# Tuning an antibody against sirohydrochlorin cobaltochelatase

The binder covers a charge-rich helix, the loop leading into it and a neighboring strand on sirohydrochlorin cobaltochelatase from Candidatus Methanoliparales. The sequence shown may be one domain of that protein.

Target: MDEDIGLLIVGHGSSLKYNKELVKSAASEFSEEFENVEVGFLNLQEPKIKDGIDKLLEKGVSKIVVFPLFLARGVHTLKDIPRELGLEDGESKGKIKFDGREVDIFYARPIENDKRLAEIALDRIKEAMP

Starting antibody Fv: VH: QVQLQESGAEVMKPGASVKISCKATGYPFKWYDIEWMKQRPGGGLEYIGEIDPLSGKPYYNEKFKGKATFTADTSSNTAYMQLSSLTSEDSAVYYCARGSFGLDYWGQGTTLTVSS VL: DIELTQSPATLSVTPGDSVSLSCRASQSIGQVLHWYQQKSHEPPRLLIKYGKTLMSGIPSRFSGSGSGTDFTLSINSVETEDFGMYFCGQDLLELGTFGGGTKLEIK

Predicted structure:
Amino acid sequence: MDEDIGLLIVGHGSSLKYNKELVKSAASEFSEEFENVEVGFLNLQEPKIKDGIDKLLEKGVSKIVVFPLFLARGVHTLKDIPRELGLEDGESKGKIKFDGREVDIFYARPIENDKRLAEIALDRIKEAMP
Amino acid sequence: QVQLQESGAEVMKPGASVKISCKATGYPFKWYDIEWMKQRPGGGLEYIGEIDPLSGKPYYNEKFKGKATFTADTSSNTAYMQLSSLTSEDSAVYYCARGSFGLDYWGQGTTLTVSS
Amino acid sequence: DIELTQSPATLSVTPGDSVSLSCRASQSIGQVLHWYQQKSHEPPRLLIKYGKTLMSGIPSRFSGSGSGTDFTLSINSVETEDFGMYFCGQDLLELGTFGGGTKLEIK
């Protein structure tokens, strides 16, 4: 992968550890593909989204792809996370200054509708069936 | 190829402190919690607590607050547990383990003997 | 704390027997129960996570069932390498707990 690109994985955050463990597990998998991976949480947990951006900028990246690990679009993915990133309403990319450091932000869609999601869900359904 | 390598067995006097290390290889250390357990002779496992290497934030079982202190060094991929004010009740085998939806990889154990 | 009670404390069997080990939680933990095997002078090894999911490399004679408060580890046709200690553990909340263990020994 391009050394100039950082990946930021954004989780919701929770008072329980499972959201953090899920996001960190995803980060572990993506680190096989990307050299520069960090995580950030919207609520309740560290590191925060801005902390993750800081860590990526300290590594010298000029581009950050932000992936919200959410199942669907909602207020958090449409409003709260873009605001934390400094993106204008409705924009999926932008050139942003962050403490005087300039970076290109690319904001990915959440998982949403995908046959692979249904396949995973079906496995869980089968595990629960009598 | 995931491996957690603990420091070697320790023999200590009452009142001393000891620091046990847990070096991780074969996986990206910062993405997984390190959890610490105590096992006394005759067998029960007791959860001491955990540390998140990403944030450096520890969480302790109430029974071990003031007894155990966790740190993690992401530059050396090593977690540490310090046990203070040792007594004979601290004599046990101590394990570190990787937290990943269950404790999927364990260190080999560090035997601590506290005797006068 | 969520208390886990394992029974029996010791189970003496002959190779080829089939056995069930019980773990009961003091309150519902959903499916957040894991089973570990510990042979003499070795660290524990994760056998089953989330009540029923067999870890890679664990023989299919091991299986798990249950949810809520009552969980069972089953071994169909015990082999000589299966003797040792078995622990259940739960991590529903931030800090986990373990059961007291069941010793599976040769009769």
């Amino acid at each position: 992968m391009d050394e100039d690109i950082g990946l930021l994985i954004v989780g919701h955050g929770s008072s329980l550890k499972y959201n953090k463990e899920l996001v960190k597990s995803a980060a572990s998998e993506f680190s096989e593909e990307f050299e520069n991976v960090e995580v950030g949480f919207l609520n309740l947990q560290e590191p925060k989204i801005k902390d993750g951006i800081d860590k990526l900028l300290e590594k010298g990246v000029s581009k950050i792809v932000v992936f919200p690990l959410f199942l669907a679009r909602g207020v958090h993915t449409l409003k709260d996370i873009p605001r934390e990133l400094g993106l204008e309403d409705g924009e999926s990319k932008g050139k942003i200054k962050f403490d005087g450091r300039e970076v290109d932000i690319f904001y990915a869609r959440p998982i949403e509708n995908d046959k692979r999601l249904a396949e995973i869900a079906l496995d869980r359904i089968k595990e629960a069936m009598p | 190829q995931v491996q957690l390598q603990e420091s070697g067995a320790e023999v200590m006097k009452p009142g001393a402190s000891v620091k046990i290390s847990c070096k991780a290889t074969g996986y990206p250390f910062k993405w997984y919690d390190i959890e610490w357990m105590k096992q006394r002779p005759g067998g029960g496992l007791e959860y001491i607590g955990e540390i998140d290497p990403l944030s450096g934030k520890p969480y302790y079982n109430e029974k071990f607050k003031g007894k155990a202190t966790f740190t993690a060094d992401t530059s050396s991929n090593t977690a540490y547990m310090q046990l203070s004010s040792l007594t004979s009740e601290d004599s046990a085998v101590y394990y570190c383990a990787r937290g990943s939806f269950g404790l999927d990889y364990w260190g080999q154990g560090t035997t601590l003997t506290v005797s006068s | 704390d969520i208390e886990l009670t394992q029974s029996p404390a010791t189970l003496s069997v002959t190779p080829g027997d089939s056995v069930s080990l019980s773990c009961r939680a003091s309150q519902s933990i959903g499916q957040v129960l894991h089973w570990y095997q510990q042979k003499s002078h070795e660290p524990p090894r994760l056998l089953i996570k989330y009540g029923k999911t067999l870890m890679s490399g664990i023989p299919s004679r091991f299986s798990g069932s249950g949810s809520g408060t009552d969980f069972t580890l089953s071994i169909n046709s015990v082999e000589t390498e299966d003797f040792g200690m078995y622990f259940c553990g739960q991590d529903l909340l931030e800090l986990g707990t373990f059961g007291g263990g069941t010793k599976l020994e040769i009769k």

All structures and binding outcomes here are computed predictions, not experimental measurements. Antibody residues are marked heavy or light and numbered sequentially along each chain; unmarked residues belong to the target. Each candidate is built on and compared with the baseline, the best design so far.

## 1. What does heavy D52Y + light E94W do?

Result: The calculation strongly disfavors it, and the baseline stays. Heavy D52 in CDR-H2 forms salt bridges with K20 and K24, while light E94 in CDR-L3 rests against K17. The candidate cannot be placed reliably. Removing two acids from a lysine-rich surface is a plausible cause, though their effects cannot be separated.

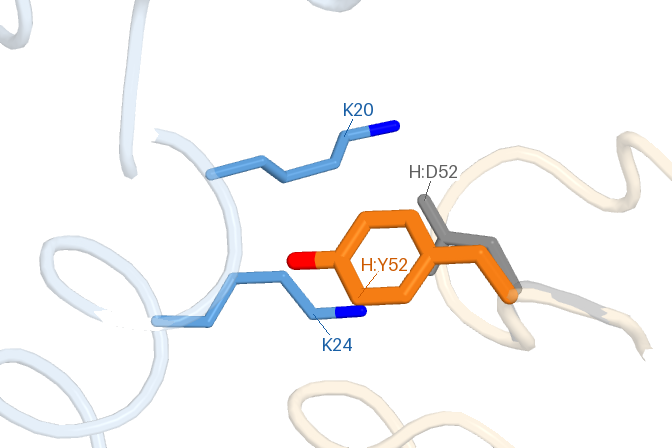
Heavy D52Y is laid onto the earlier pose near K20 and K24, with the old side chain gray, the new one orange and target residues blue. Only one of the repeated predictions is pictured each time, with dashes for its possible hydrogen bonds; the description keeps to bonds found in a majority of the models.

## 2. How does heavy K30R + heavy D33Q fare?

Result: This pair is disfavored and dropped. In the baseline's CDR-H1, heavy K30 pairs with E38 and heavy D33 with K24, each also lying near a like charge. The candidate's binding position is uncertain. Arginine keeps its charge but glutamine cannot form a salt bridge, which may cost more than relieving repulsion from E21 gains.

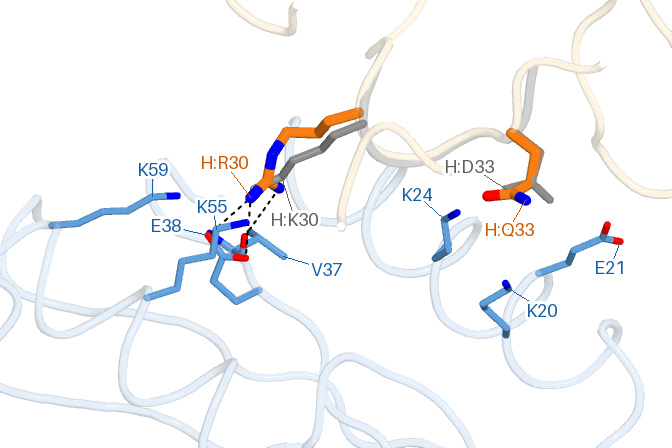
Heavy K30R + heavy D33Q is shown with E21, K24, E38 and K59.

## 3. What comes of light L92Y + light E94Y?

Result: The calculation favors this candidate, which becomes the baseline. Light 92 keeps its backbone hydrogen bond to Y18, and light 94 still lies against K17. Elsewhere, heavy D33 gains a salt bridge with K20. A ring may suit the long hydrocarbon stem of K17, but neither tyrosine is tested alone.

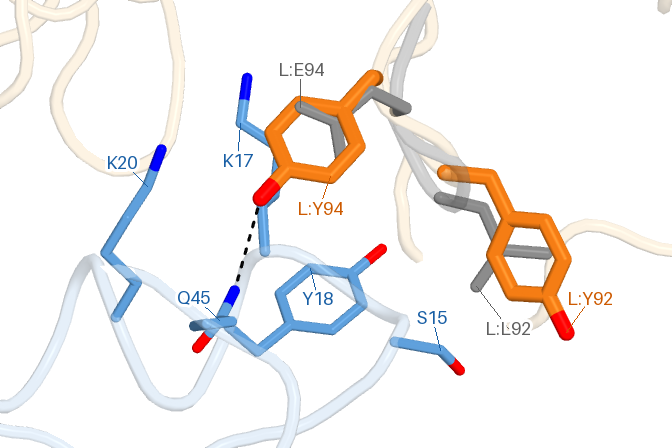
Light L92Y + light E94Y is shown with K17, Y18 and Q45.

## 4. How does heavy W31Y + light L93M compare?

Result: It is disfavored, so neither mutation is kept. Heavy W31 spans K24, A27, S28, V37, E38 and V39 and hydrogen-bonds to S31. Tyrosine keeps the packing with K24, A27 and S28, but trades the rest for a hydrogen bond to the V37 backbone. Light M93 meets L16 more fully than leucine does, apparently without compensating.

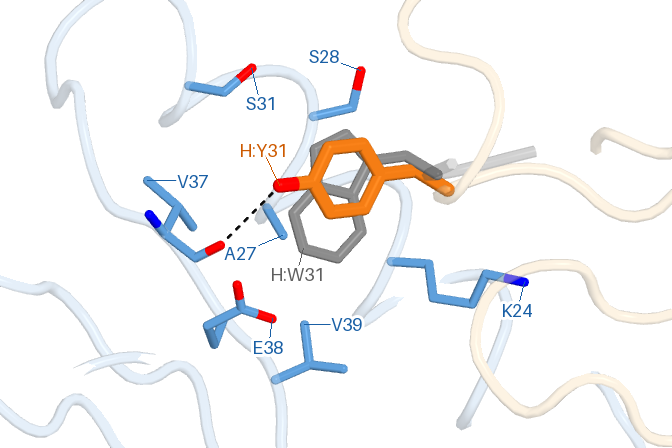
Heavy W31Y is shown with K24, A27, S28 and V37.

## 5. What happens with heavy W31F + heavy G99S?

Result: A new baseline emerges, favored by the calculation. Heavy F31 gives up E38 and the S31 hydrogen bond but, unlike tyrosine, retains the nonpolar packing with V37 and V39. In CDR-H3, heavy S99 hydrogen-bonds to E21, where glycine has no lasting contact. Heavy L54 also reaches V39, and heavy D33 no longer crowds E21. Either mutation could supply the gain.

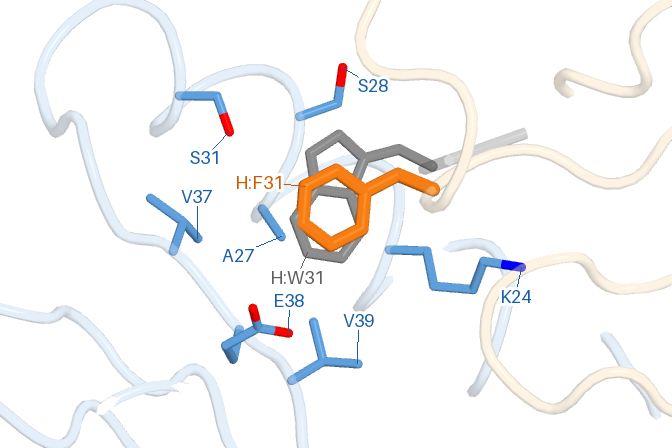
Heavy W31F is shown with A27, S28, V37 and V39.

## 6. What does heavy K30Y + heavy S100N + light K52I do?

Result: All three are carried forward, since the calculation favors them together. Heavy K30 pairs with E38 but sits near the positive K59. Neutral tyrosine avoids that repulsion, lies against E38 and hydrogen-bonds to E38 and K55, a plausible source of the benefit.

Heavy N100 only grazes E21 and S25, and light I52 loses a faint contact with E127. Elsewhere, light V32 meets Y18, while light D91 loses its packing and salt bridge with K17.

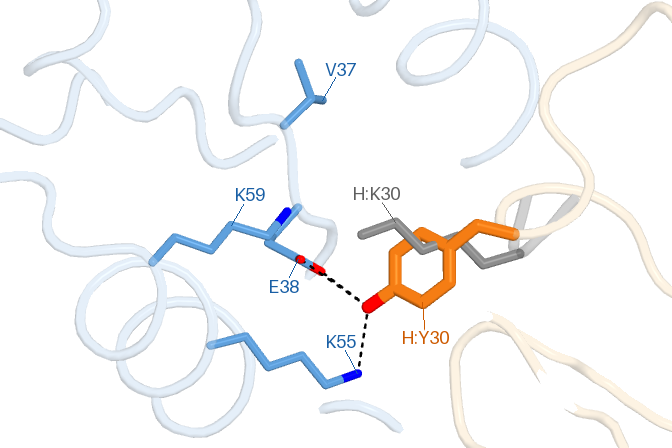
Heavy K30Y is shown with E38, K55 and K59.

## 7. How does heavy F31L + heavy D52H fare?

Result: The pair is strongly disfavored and set aside. It removes both the ring lying between helix and strand and the acid bridging K20 and K24, and no trustworthy pose remains. Leucine offers less flat surface, and histidine cannot supply a negative charge, so either loss could matter.

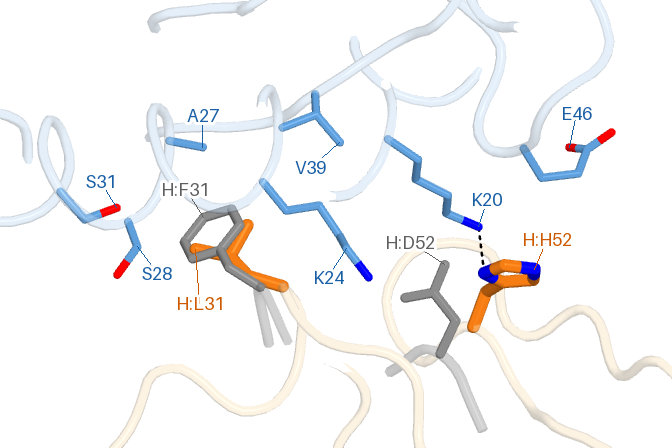
Heavy F31L + heavy D52H is shown with K20, K24, A27 and V39.

## 8. What comes of heavy Y30K + light Y94D?

Result: The calculation disfavors it, leaving the baseline in place. Heavy K30 regains the E38 salt bridge, but also the unfavorable neighbor K59, and the K55 hydrogen bond disappears. Light Y94 lies along K17 and hydrogen-bonds to Q45, whereas the short aspartate merely brushes S15. An acid near a lysine-rich surface is apparently no guarantee of a salt bridge.

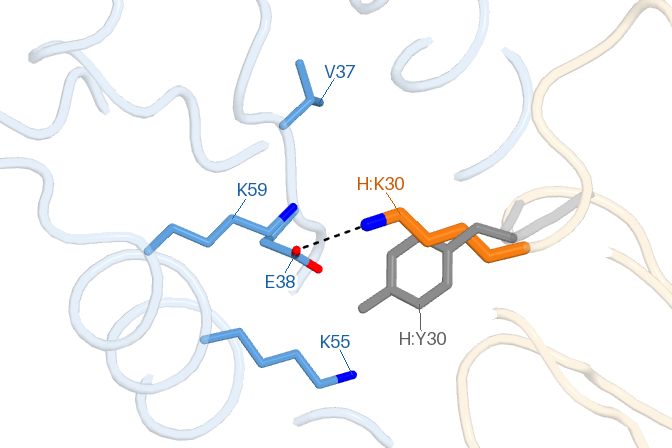
Heavy Y30K is shown with E38, K55 and K59.

## 9. How does heavy P58T + light Y92L compare?

Result: This candidate is favored and takes over as the baseline. Light 92, leucine again, exchanges its backbone hydrogen bond to Y18 for nonpolar contact with L16. Light L93 joins it there, and heavy S99 adds a hydrogen bond to K17.

Some packing is lost: heavy P28 with S28, heavy F31 with V39 and heavy L54 with K24. Neither residue at heavy 58 has a steady target contact, so any effect there is probably indirect.

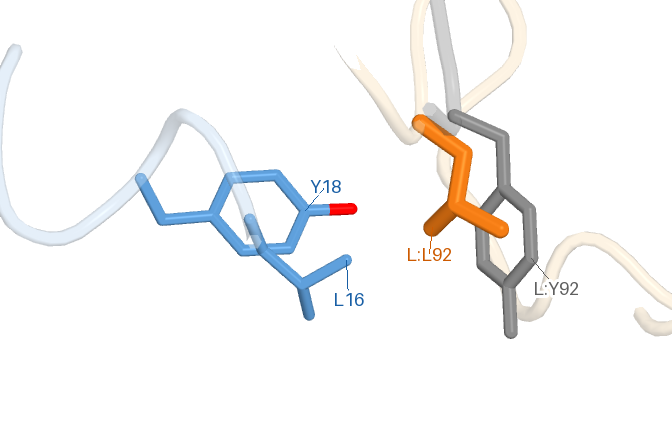
Light Y92L is shown with L16 and Y18.

## 10. What happens with heavy P28D + heavy S99V?

Result: Disfavored by the calculation, both mutations are discarded. Heavy 28 only skims S28 and S31 either way. Valine at heavy 99 lacks the hydroxyl that bonds to K17 and E21, which likely explains the setback. Heavy Y32 also loses its hydrogen bond to S28, and heavy F31 its packing with S31, although light D91 and light L92 gain bonds to Y18.

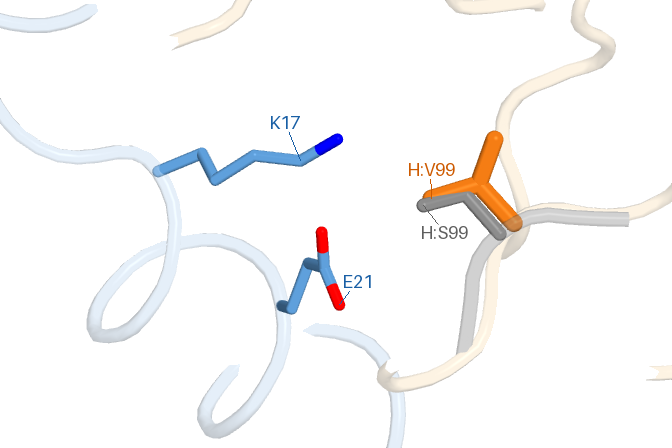
Heavy S99V is shown with K17 and E21.

## 11. What does heavy F31D + light Y50F do?

Result: The calculation disfavors it by a wide margin, and the baseline holds. Heavy F31 covers A27, S28, S31 and V37, and light Y50 in CDR-L2 leans on Y18. The candidate has no dependable placement. Putting a charge on a partly nonpolar patch seems more disruptive than removing a hydroxyl, but that is an inference.

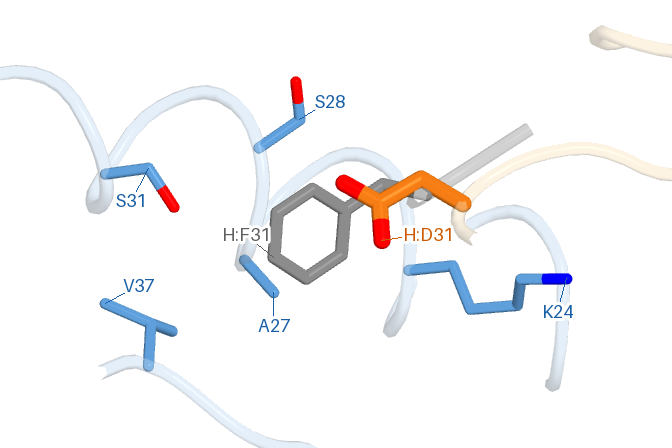
Heavy F31D is shown with A27, S28, S31 and V37.

## 12. How does light I52D + light L92F fare?

Result: It is disfavored and not retained. Light F92 recovers the backbone hydrogen bond to Y18 but loses leucine's packing with L16. Light D52 makes no lasting contact, where isoleucine just reaches E127. Losing L16 may matter, though an aromatic residue at light 92 is also part of favored candidate 3.

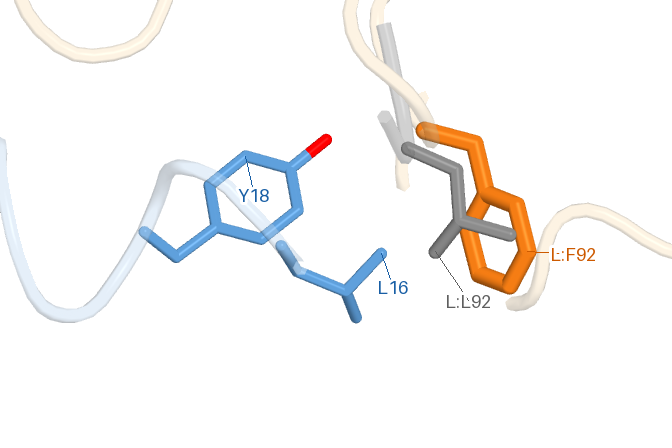
Light L92F is shown with L16 and Y18.

## 13. What comes of heavy Y30R + heavy F31W?

Result: The baseline remains, as the calculation disfavors this pair. Heavy R30 forms a salt bridge with E38 and bonds to the V37 backbone, but brings positive charge near K55 and K59. Heavy W31 extends to K24, E38 and V39, while heavy L54 gains K24 and loses V39 and its backbone bond to K55. Repulsion and these losses may outweigh the larger ring's reach.

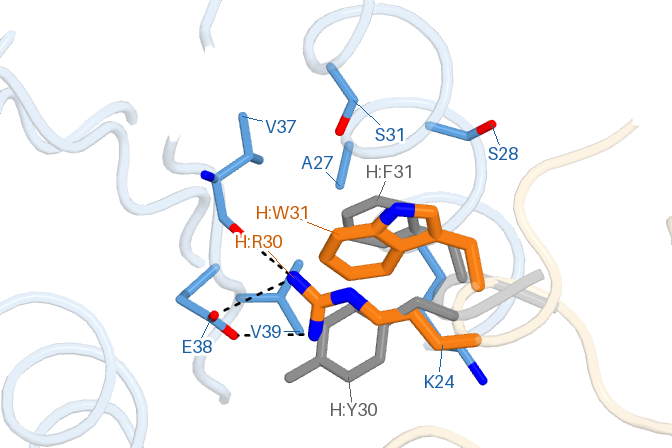
Heavy Y30R + heavy F31W is shown with K24, V37, E38 and V39.

## 14. How does heavy F31I + light Y50D + light I52L compare?

Result: Strongly disfavored, this candidate goes no further. It removes the heavy F31 ring from A27 and V37 and the light Y50 ring from Y18, and no convincing pose is found. Those changes seem likelier causes than the conservative swap at light 52, on the interface's edge near E127.

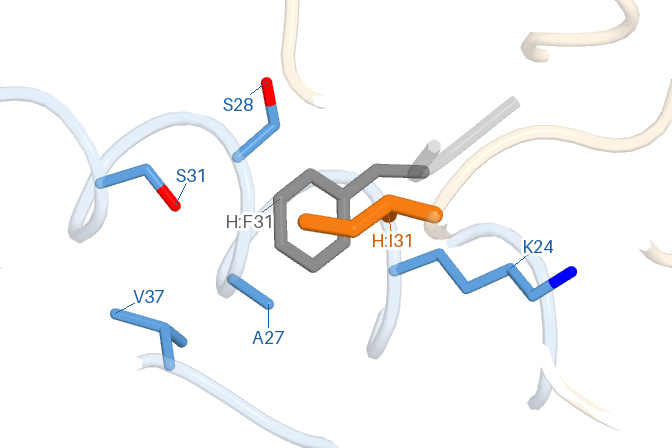
Heavy F31I is shown with A27, S28, S31 and V37.

## 15. What happens with heavy P28L + heavy Y32F + light L93Y?

Result: The calculation is essentially indifferent, so the baseline is kept. Heavy L28 sits more fully against S28 than proline does. Heavy F32 still meets S28 but cannot hydrogen-bond to it, and light Y93 preserves the L16 contact. Light D91 and light L92 gain backbone bonds to Y18, while heavy F31 loses S31. Gains and losses may cancel.

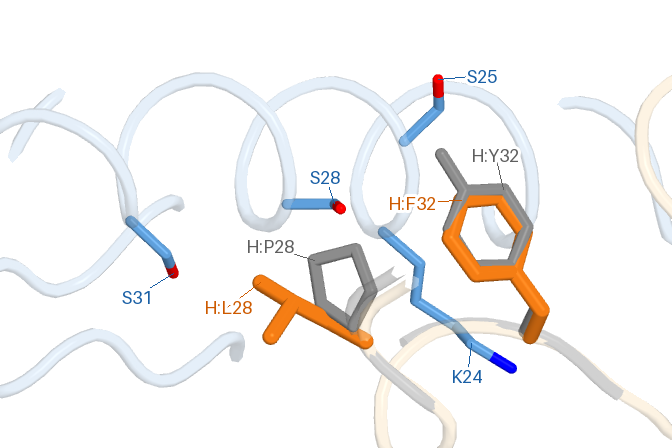
Heavy P28L + heavy Y32F is shown with S25, S28 and S31.

## 16. What does heavy Y30K + heavy F31W + light T53I do?

Result: The calculation disfavors the trio, and none is adopted. Heavy K30 trades tyrosine's hydrogen bonds for the E38 salt bridge and proximity to K59. Heavy W31 spreads more widely and bonds to S31, but heavy L54 loses V39 and heavy S99 loses K17. Light 53 has no steady contact in either form. Again, broader contact at heavy 31 does not ensure a better candidate.

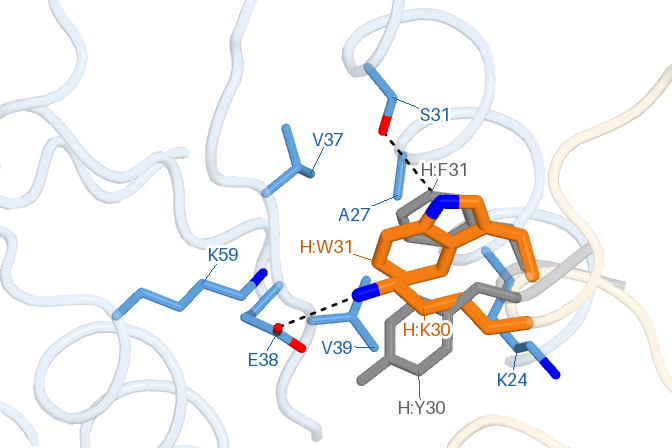
Heavy Y30K + heavy F31W is shown with K24, E38, V39 and K59.

## What does this target want from a binder?

Candidate 9 is the best overall, strongly favored over the start by the calculation, with moderate confidence in its predicted interface. It carries heavy K30Y + W31F + P58T + G99S + S100N and light K52I + E94Y.

Final design: VH: QVQLQESGAEVMKPGASVKISCKATGYPFYFYDIEWMKQRPGGGLEYIGEIDPLSGKTYYNEKFKGKATFTADTSSNTAYMQLSSLTSEDSAVYYCARSNFGLDYWGQGTTLTVSS VL: DIELTQSPATLSVTPGDSVSLSCRASQSIGQVLHWYQQKSHEPPRLLIKYGITLMSGIPSRFSGSGSGTDFTLSINSVETEDFGMYFCGQDLLYLGTFGGGTKLEIK

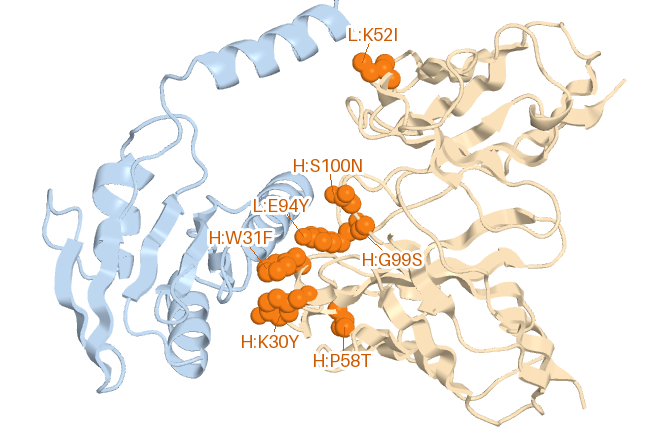
The final complex shows the target in pale blue, the binder in pale orange and the side chains that differ from the start as orange spheres.

The predictions favor acids facing the helix's lysines: heavy E35 and heavy E50 at K17, heavy D33 at K24, and heavy D52 at K20 and K24. They also favor a small hydroxyl at heavy 99, bridging K17 and E21, neutral tyrosine at heavy 30 beside E38 and K55, and phenylalanine at heavy 31 over A27 and V37.

Further modelled packing comes from heavy L54 at V39 and P47, heavy F101 at E21 and L22, light L92 and light L93 at L16, light V32 and light Y50 at Y18, and light Y94 along K17.

Because mutations come in groups, lessons about single positions remain inferences. The predictions argue against a positive charge at heavy 30, a nonaromatic residue at heavy 31, valine at heavy 99, and removing the acids at heavy 33 and heavy 52.